Target, a DUF192 domain-containing protein from Methanosphaera sp.: MAELIIENNNQKITIKLMQAVSFYERMYGLMFQDDVKPLLFIQKLPWRFYGIIHTFFMNETIDIIYISEDNKINETITLKPYRFYVPRRGNIKYIIELPENTLKRYDITLNSKLKVVI

Starting binder, a 92-residue minibinder: MKKEIENLKKGSYLEIIKDGNELIVTLHIKNPKFEKGIIQLAFTFYDDGKITFQLSVEADNFSFESEEEDSSDEIKNEELALDFAKNFLLGR

Computed backbone of the complex, before any changes:
Amino acid sequence: MAELIIENNNQKITIKLMQAVSFYERMYGLMFQDDVKPLLFIQKLPWRFYGIIHTFFMNETIDIIYISEDNKINETITLKPYRFYVPRRGNIKYIIELPENTLKRYDITLNSKLKVVI
Amino acid sequence: MKKEIENLKKGSYLEIIKDGNELIVTLHIKNPKFEKGIIQLAFTFYDDGKITFQLSVEADNFSFESEEEDSSDEIKNEELALDFAKNFLLGR
């Protein structure tokens, strides 16, 4: 099982990640579920268009972290249901979807140190 | 016009249409919770080399259409456009 490890302000936080499934499979899963689970997308190509994220047919807002191949945070975004986001930077290895307010709860910013463990 | 169908689980399918300077990739979702689920990426290939796409989504009581997105810096031809569309819609 994959994990996100965050070291911030002398805190070490570990979040268990489920691996994301296709748009098609997410449509079935999200429409039958009432809660958001932490998800990991592992990008096949690092291009910014391959990092497009949407929240169609979701009931809840999510937090998103874009992570480069060298484990740096490219950007974070909070996305309301029924939205479409094109990332602003390329070199994307991981995309992590998190429940609403996770960024705020753990003070996750562009300067946070993190690691994705597969 | 060229048309290809890729069948998916439980009656859903991917439809790929190439017509002139357009490539249209549509995911048709069959789900017992709604009658209509269509997600489409439509690419336009311009004579000057510009490549754009539009996303549209149609389902029961919901409709969305994006603005046209210039994707030419990364998606440079039909093969890459189709690969992007399959990755976006199917995760592969």

The site on the target is rich in aromatic side chains. One helical stretch presents Phe23, Tyr24, Met27 and Tyr28, and a second region runs from Trp47 through Arg48, Phe49 and Tyr50 to Ile52. Phe56 and Phe57 lie in a loop, and Tyr82 and Phe84 in a strand. The binder covers these groups with its strands, its loops and a helix near its C-terminus.

All structures and binding outcomes described here come from computation, and none is measured. Each step makes two replacements in the parent sequence, the best design up to that point.

## Step 1: K33R and F64W

With K33R and F64W, the binder is predicted to bind the target about as tightly as the parent sequence does. In a binder loop, Lys33 only grazes target Phe32, whereas arginine rests against it and hydrogen-bonds to the backbone of target Met31 and Phe32. In a binder strand, Trp64 covers target Phe56 and Phe84 just as phenylalanine does. A larger ring seems tolerated here, but the pair brings no net gain and is not kept.

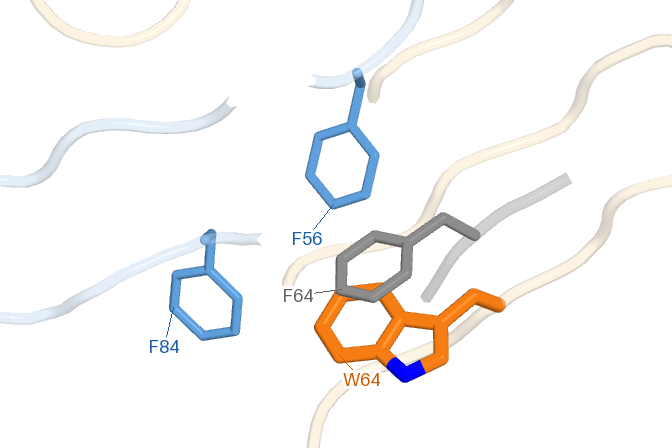
F64W beside target Phe56 and Phe84, with the old side chain in gray, the new one in orange and target residues in blue. The close-ups each come from a single predicted structure, whose polar contacts are dashed; only those that persist from model to model count as bonds in the text.

## Step 2: F53I and V57M

The F53I, V57M variant, set against the parent sequence, is a weaker binder in the model. Both positions lie in one binder strand. Ile53 still meets target Phe49, though without an aromatic face. Met57 keeps target Phe56 but trades Phe57 for Phe84, and binder Phe62 loses touch with target Phe56. The longer side chain may disturb this cluster, although either replacement could be responsible.

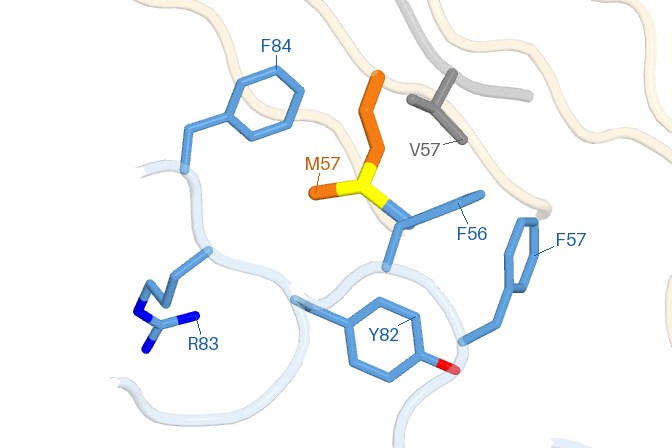
V57M with target Phe56, Phe57, Tyr82 and Phe84.

## Step 3: L55R and L90P

Carrying L55R and L90P, the binder is expected to bind far worse than the parent sequence. Strand residue Leu55 normally lies against target Phe56 and Phe84, while helix residue Leu90 only brushes target Ser22 and Tyr24. The variant has no reliable modelled placement. Burying a charge among aromatic rings and putting proline in a helix are both plausible causes.

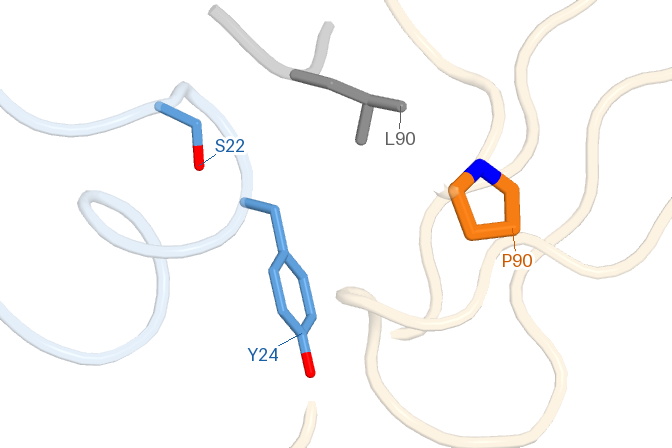
L90P near target Ser22 and Tyr24, with the variant laid onto the parent's pose.

## Step 4: D73Q and F88P

Against the parent sequence, the D73Q, F88P variant loses on predicted affinity. The binder's loop residue Asp73 has only marginal contact with target Arg48 and Phe49, but Phe88 reaches from the helix to target Ile52, His54 and Phe84. The new contacts are unknown because the pose is uncertain. Proline removes both the ring and a backbone hydrogen-bond donor, which makes it the likelier cause.

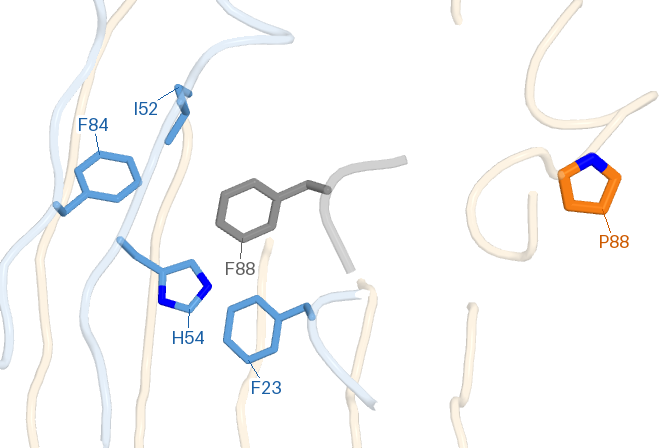
F88P with target Phe23, Ile52, His54 and Phe84, the variant laid onto the parent's pose.

## Step 5: D73L and L90Y

With D73L and L90Y in place, the target is predicted to be engaged about as well as by the parent sequence. Binder Leu73 finds no lasting partner. Tyr90, unlike leucine, settles against target Phe23 and forms a backbone hydrogen bond with it. However, binder Glu74 loses its hold on target Arg48, and binder Arg92 approaches the like charge of target Arg26. Gains and losses may cancel, and the parent sequence stays.

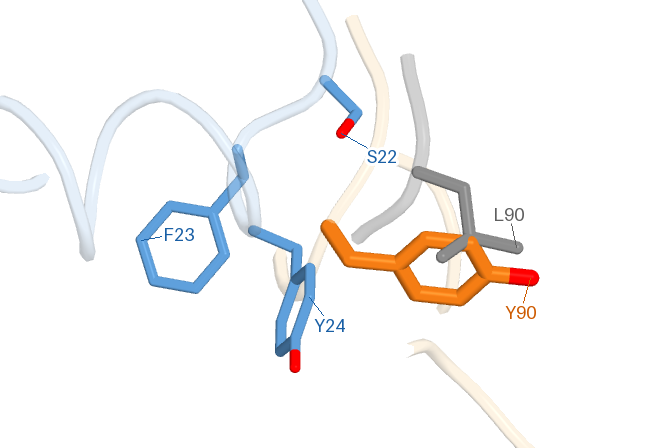
L90Y beside target Ser22, Phe23 and Tyr24.

## Step 6: V57W and G91N

With the parent sequence as the baseline, V57W and G91N sharply lower computed affinity. Binder Val57 fits against target Phe56 and Phe57, while loop residue Gly91 skims target Ser22. No dependable pose emerges for the variant. Tryptophan may be too bulky for the space valine fills, though the loss of glycine's flexibility could contribute.

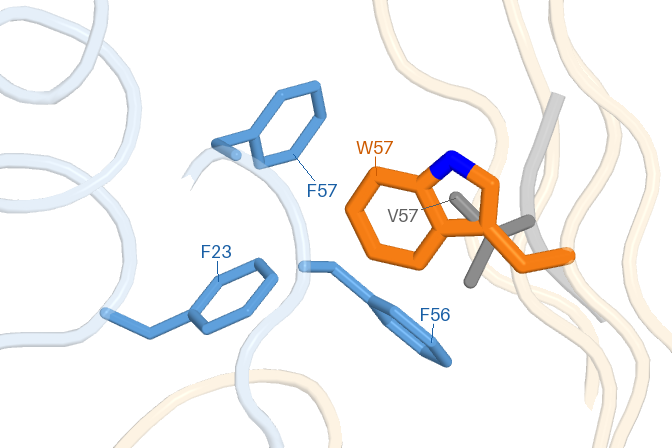
V57W with target Phe23, Phe56 and Phe57.

## Step 7: F62Y and E69I

With F62Y and E69I, the binder is predicted to bind the target much more tightly. Binder Glu69, in a loop, has no stable contact, whereas isoleucine lies against target Phe49 and Phe84. In the strand, Tyr62 keeps phenylalanine's contact with target Tyr82 but here lacks the one with Phe56. Replacing an idle charge with a hydrocarbon that covers aromatic surface is the likelier source of the gain, though neither change is tested alone. This variant becomes the parent sequence.

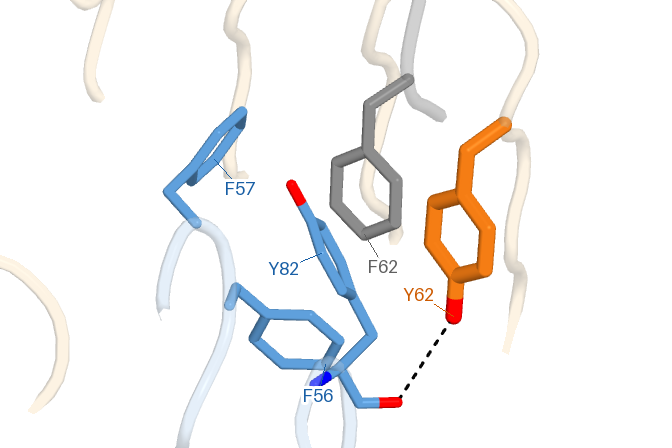
F62Y with target Phe56, Phe57 and Tyr82.

## Step 8: N87M and F88N

The N87M, F88N variant is modelled as a weaker binder than the parent sequence. In the binder helix, Met87 rests on target Tyr50 as asparagine does. Asn88, however, scarcely reaches target Ile52 and His54, which phenylalanine covers, and binder Phe84 loses its backbone hydrogen bond to target Tyr50. A small polar group probably leaves this patch underfilled.

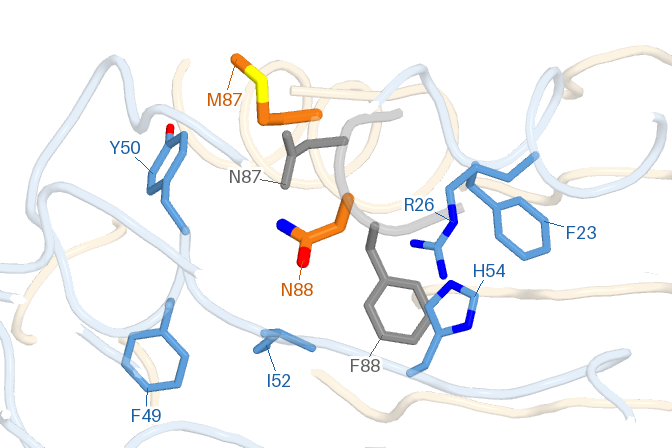
F88N and N87M with target Phe49, Tyr50, Ile52 and His54.

## Step 9: Y62R and F64N

Carrying Y62R and F64N, the binder is predicted to bind far worse than the parent sequence. Binder Arg62 still lies along target Tyr82. Asn64 hydrogen-bonds to the backbone of that residue but gives up phenylalanine's contact with target Phe84, which binder Ile69 also loses. A hydrogen bond seems poor compensation for stripping the aromatic rings from this strand.

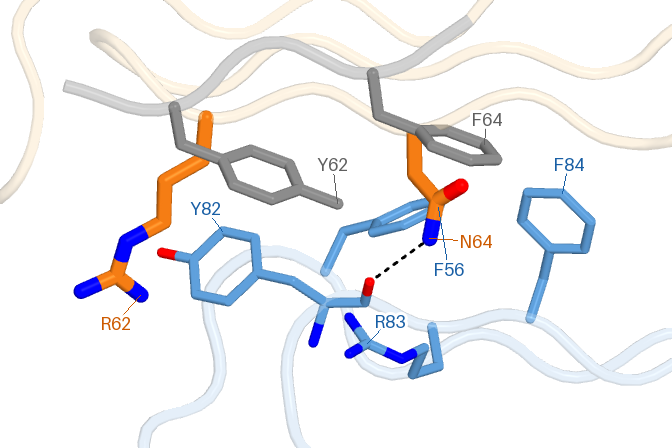
F64N and Y62R with target Phe56, Tyr82, Arg83 and Phe84.

## Step 10: L8D and E74L

Against the parent sequence, the L8D, E74L variant loses heavily on computed affinity. In the binder's first strand, Asp8 keeps leucine's contacts with target Tyr24 and Met27 and hydrogen-bonds to Tyr28, but brings charge to a largely nonpolar patch. In the loop, Glu74 lies along target Trp47, Arg48 and Phe49 and hydrogen-bonds to the backbone of the latter two. Leucine cannot accept those bonds and touches only Phe49. The binder shifts, and its Phe53 and Ile69 lose their contacts, suggesting that the glutamate helps fix the pose.

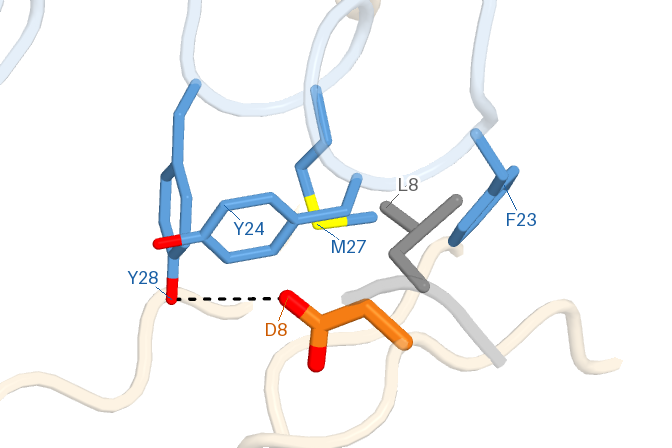
L8D with target Phe23, Tyr24, Met27 and Tyr28, the old binder laid onto the new pose.

## Step 11: V57L and R92Q

With V57L and R92Q in place, the target is expected to be engaged less well than by the parent sequence. Binder Leu57 meets target Phe56 and Phe57 just as valine does. Terminal Arg92 has no persistent partner, and glutamine only grazes target Lys44. Binder Asp83 loses its packing against target Tyr50, but the contacts offer no clear explanation. Still, every variant with a larger residue at position 57 has fared worse, hinting at a tight space.

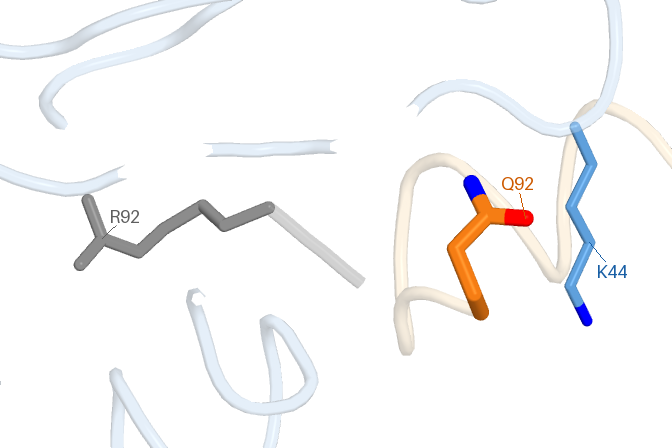
R92Q near target Lys44, with the old binder laid onto the new pose.

## Step 12: E74W and L90I

Relative to the parent sequence, E74W and L90I lower predicted affinity. Binder position 90 remains marginal as isoleucine. Trp74 retains only target Phe49, without glutamate's backbone hydrogen bonds. As in step 10, the pose moves and binder Phe53 and Ile69 lose their partners. The repetition suggests that nonpolar bulk cannot substitute for this polar anchor, even among aromatic neighbours.

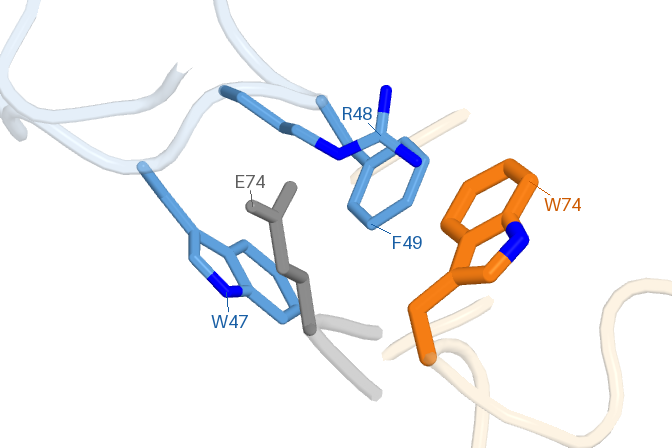
E74W with target Trp47, Arg48 and Phe49.

## Step 13: I69P and F84K

With I69P and F84K, the binder appears in the model to bind much less tightly. In the parent sequence, binder Ile69 touches target Phe49 and Phe84, and the binder's own Phe84 extends from the helix to target Phe49, Tyr50 and Ile52. The variant cannot be placed with confidence. Lysine would bring charge into a nonpolar cluster and proline would constrain the loop, so either may disrupt the region around target Phe49.

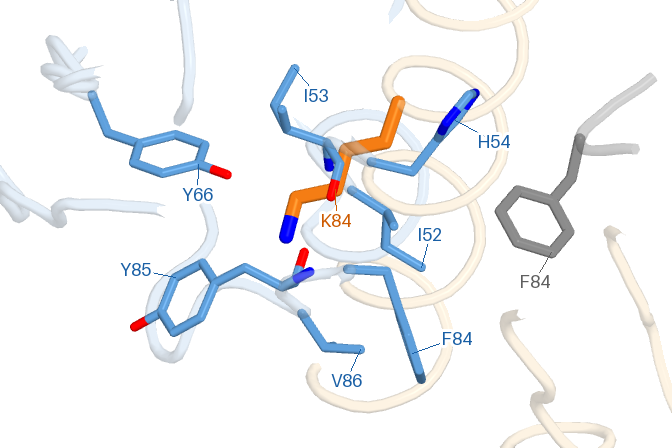
Binder F84K with target Ile52, His54 and Phe84, the variant laid onto the parent's pose.

## Step 14: S71Q and D83E

The S71Q, D83E variant, set against the parent sequence, is computed to be a weaker binder. In the binder loop, Gln71 touches target Phe49 as serine does, but Ile69 loses that contact and Asp73 loses a salt bridge with target Arg48. In the helix, Glu83 keeps the hydrogen bond to target Tyr50 but lacks the salt bridge that aspartate now makes with target Lys44. Both replacements lengthen a side chain, which may upset closely spaced interactions.

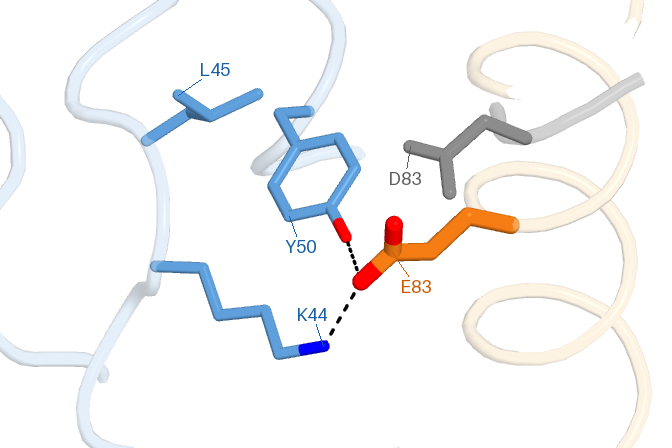
D83E with target Lys44, Leu45 and Tyr50.

## Step 15: S12N and N31L

Carrying S12N and N31L, the binder is predicted to bind better than the parent sequence, in which neither of these strand positions holds a steady contact. Asn12 lies against target Tyr24 and Tyr28 and hydrogen-bonds to both. Leu31 meets target Met31 and Phe57, while binder Phe34 releases Phe57. An amide suits the polar groups of tyrosine and leucine suits nonpolar neighbours, so both may contribute. This variant becomes the parent sequence.

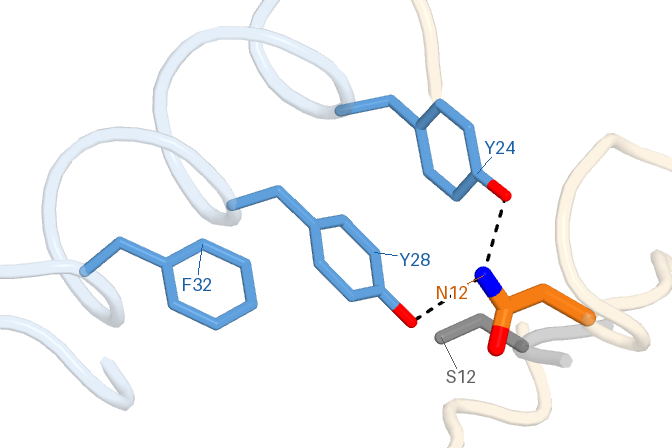
S12N with target Tyr24, Tyr28 and Phe32.

## Step 16: D70E and F88I

Against the parent sequence, the D70E, F88I variant loses by a wide margin on predicted affinity. Binder loop position 70 hardly reaches target Phe49 with either acid. Ile88 keeps target Ile52 but loses His54, and the salt bridge from binder Asp73 to target Arg48 disappears. Together with steps 4 and 8, this suggests that position 88 needs the reach of a ring as well as hydrophobicity.

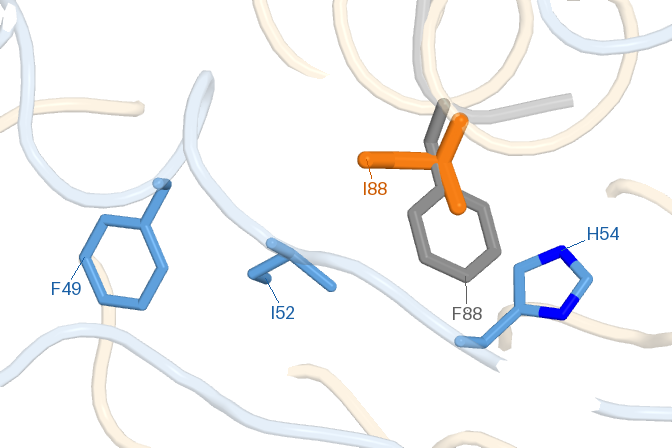
F88I with target Phe49, Ile52 and His54.

## What the target asks of a binder

The best design carries S12N, N31L, F62Y and E69I. It is predicted to bind far better than the starting binder, and its interface is modelled with confidence.

Final sequence: MKKEIENLKKGNYLEIIKDGNELIVTLHIKLPKFEKGIIQLAFTFYDDGKITFQLSVEADNYSFESEEIDSSDEIKNEELALDFAKNFLLGR

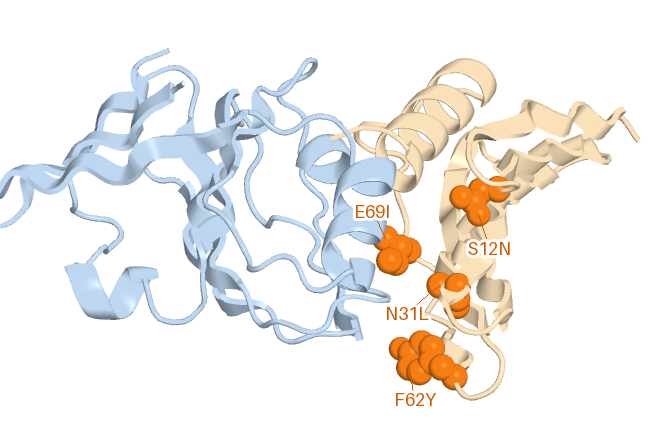
The final complex, with the target in pale blue, the binder in pale orange and side chains that differ from the start as orange spheres.

The predictions favor close nonpolar cover for the target's rings. Around target Phe56, Phe57, Tyr82 and Phe84, this means leucine at binder position 55, a compact valine at 57 and aromatic residues at 62 and 64. Binder Leu31 extends the cover to target Met31, and Ile69 spans target Phe49 and Phe84. In the binder helix, phenylalanines at 84 and 88 suit the stretch from target Phe49 to His54.

Polar residues are favored where they have specific partners: binder Glu74 at the backbone of target Arg48 and Phe49, Asp83 at target Lys44 and Tyr50, and Asn12 at target Tyr24 and Tyr28.

Since all replacements come in pairs, individual assignments remain inferences. The predictions weigh against charge at binder positions 8, 55 and 84, extra bulk at 57, loss of the rings at 64 and 88, proline in the helix, and a hydrophobic substitute for Glu74.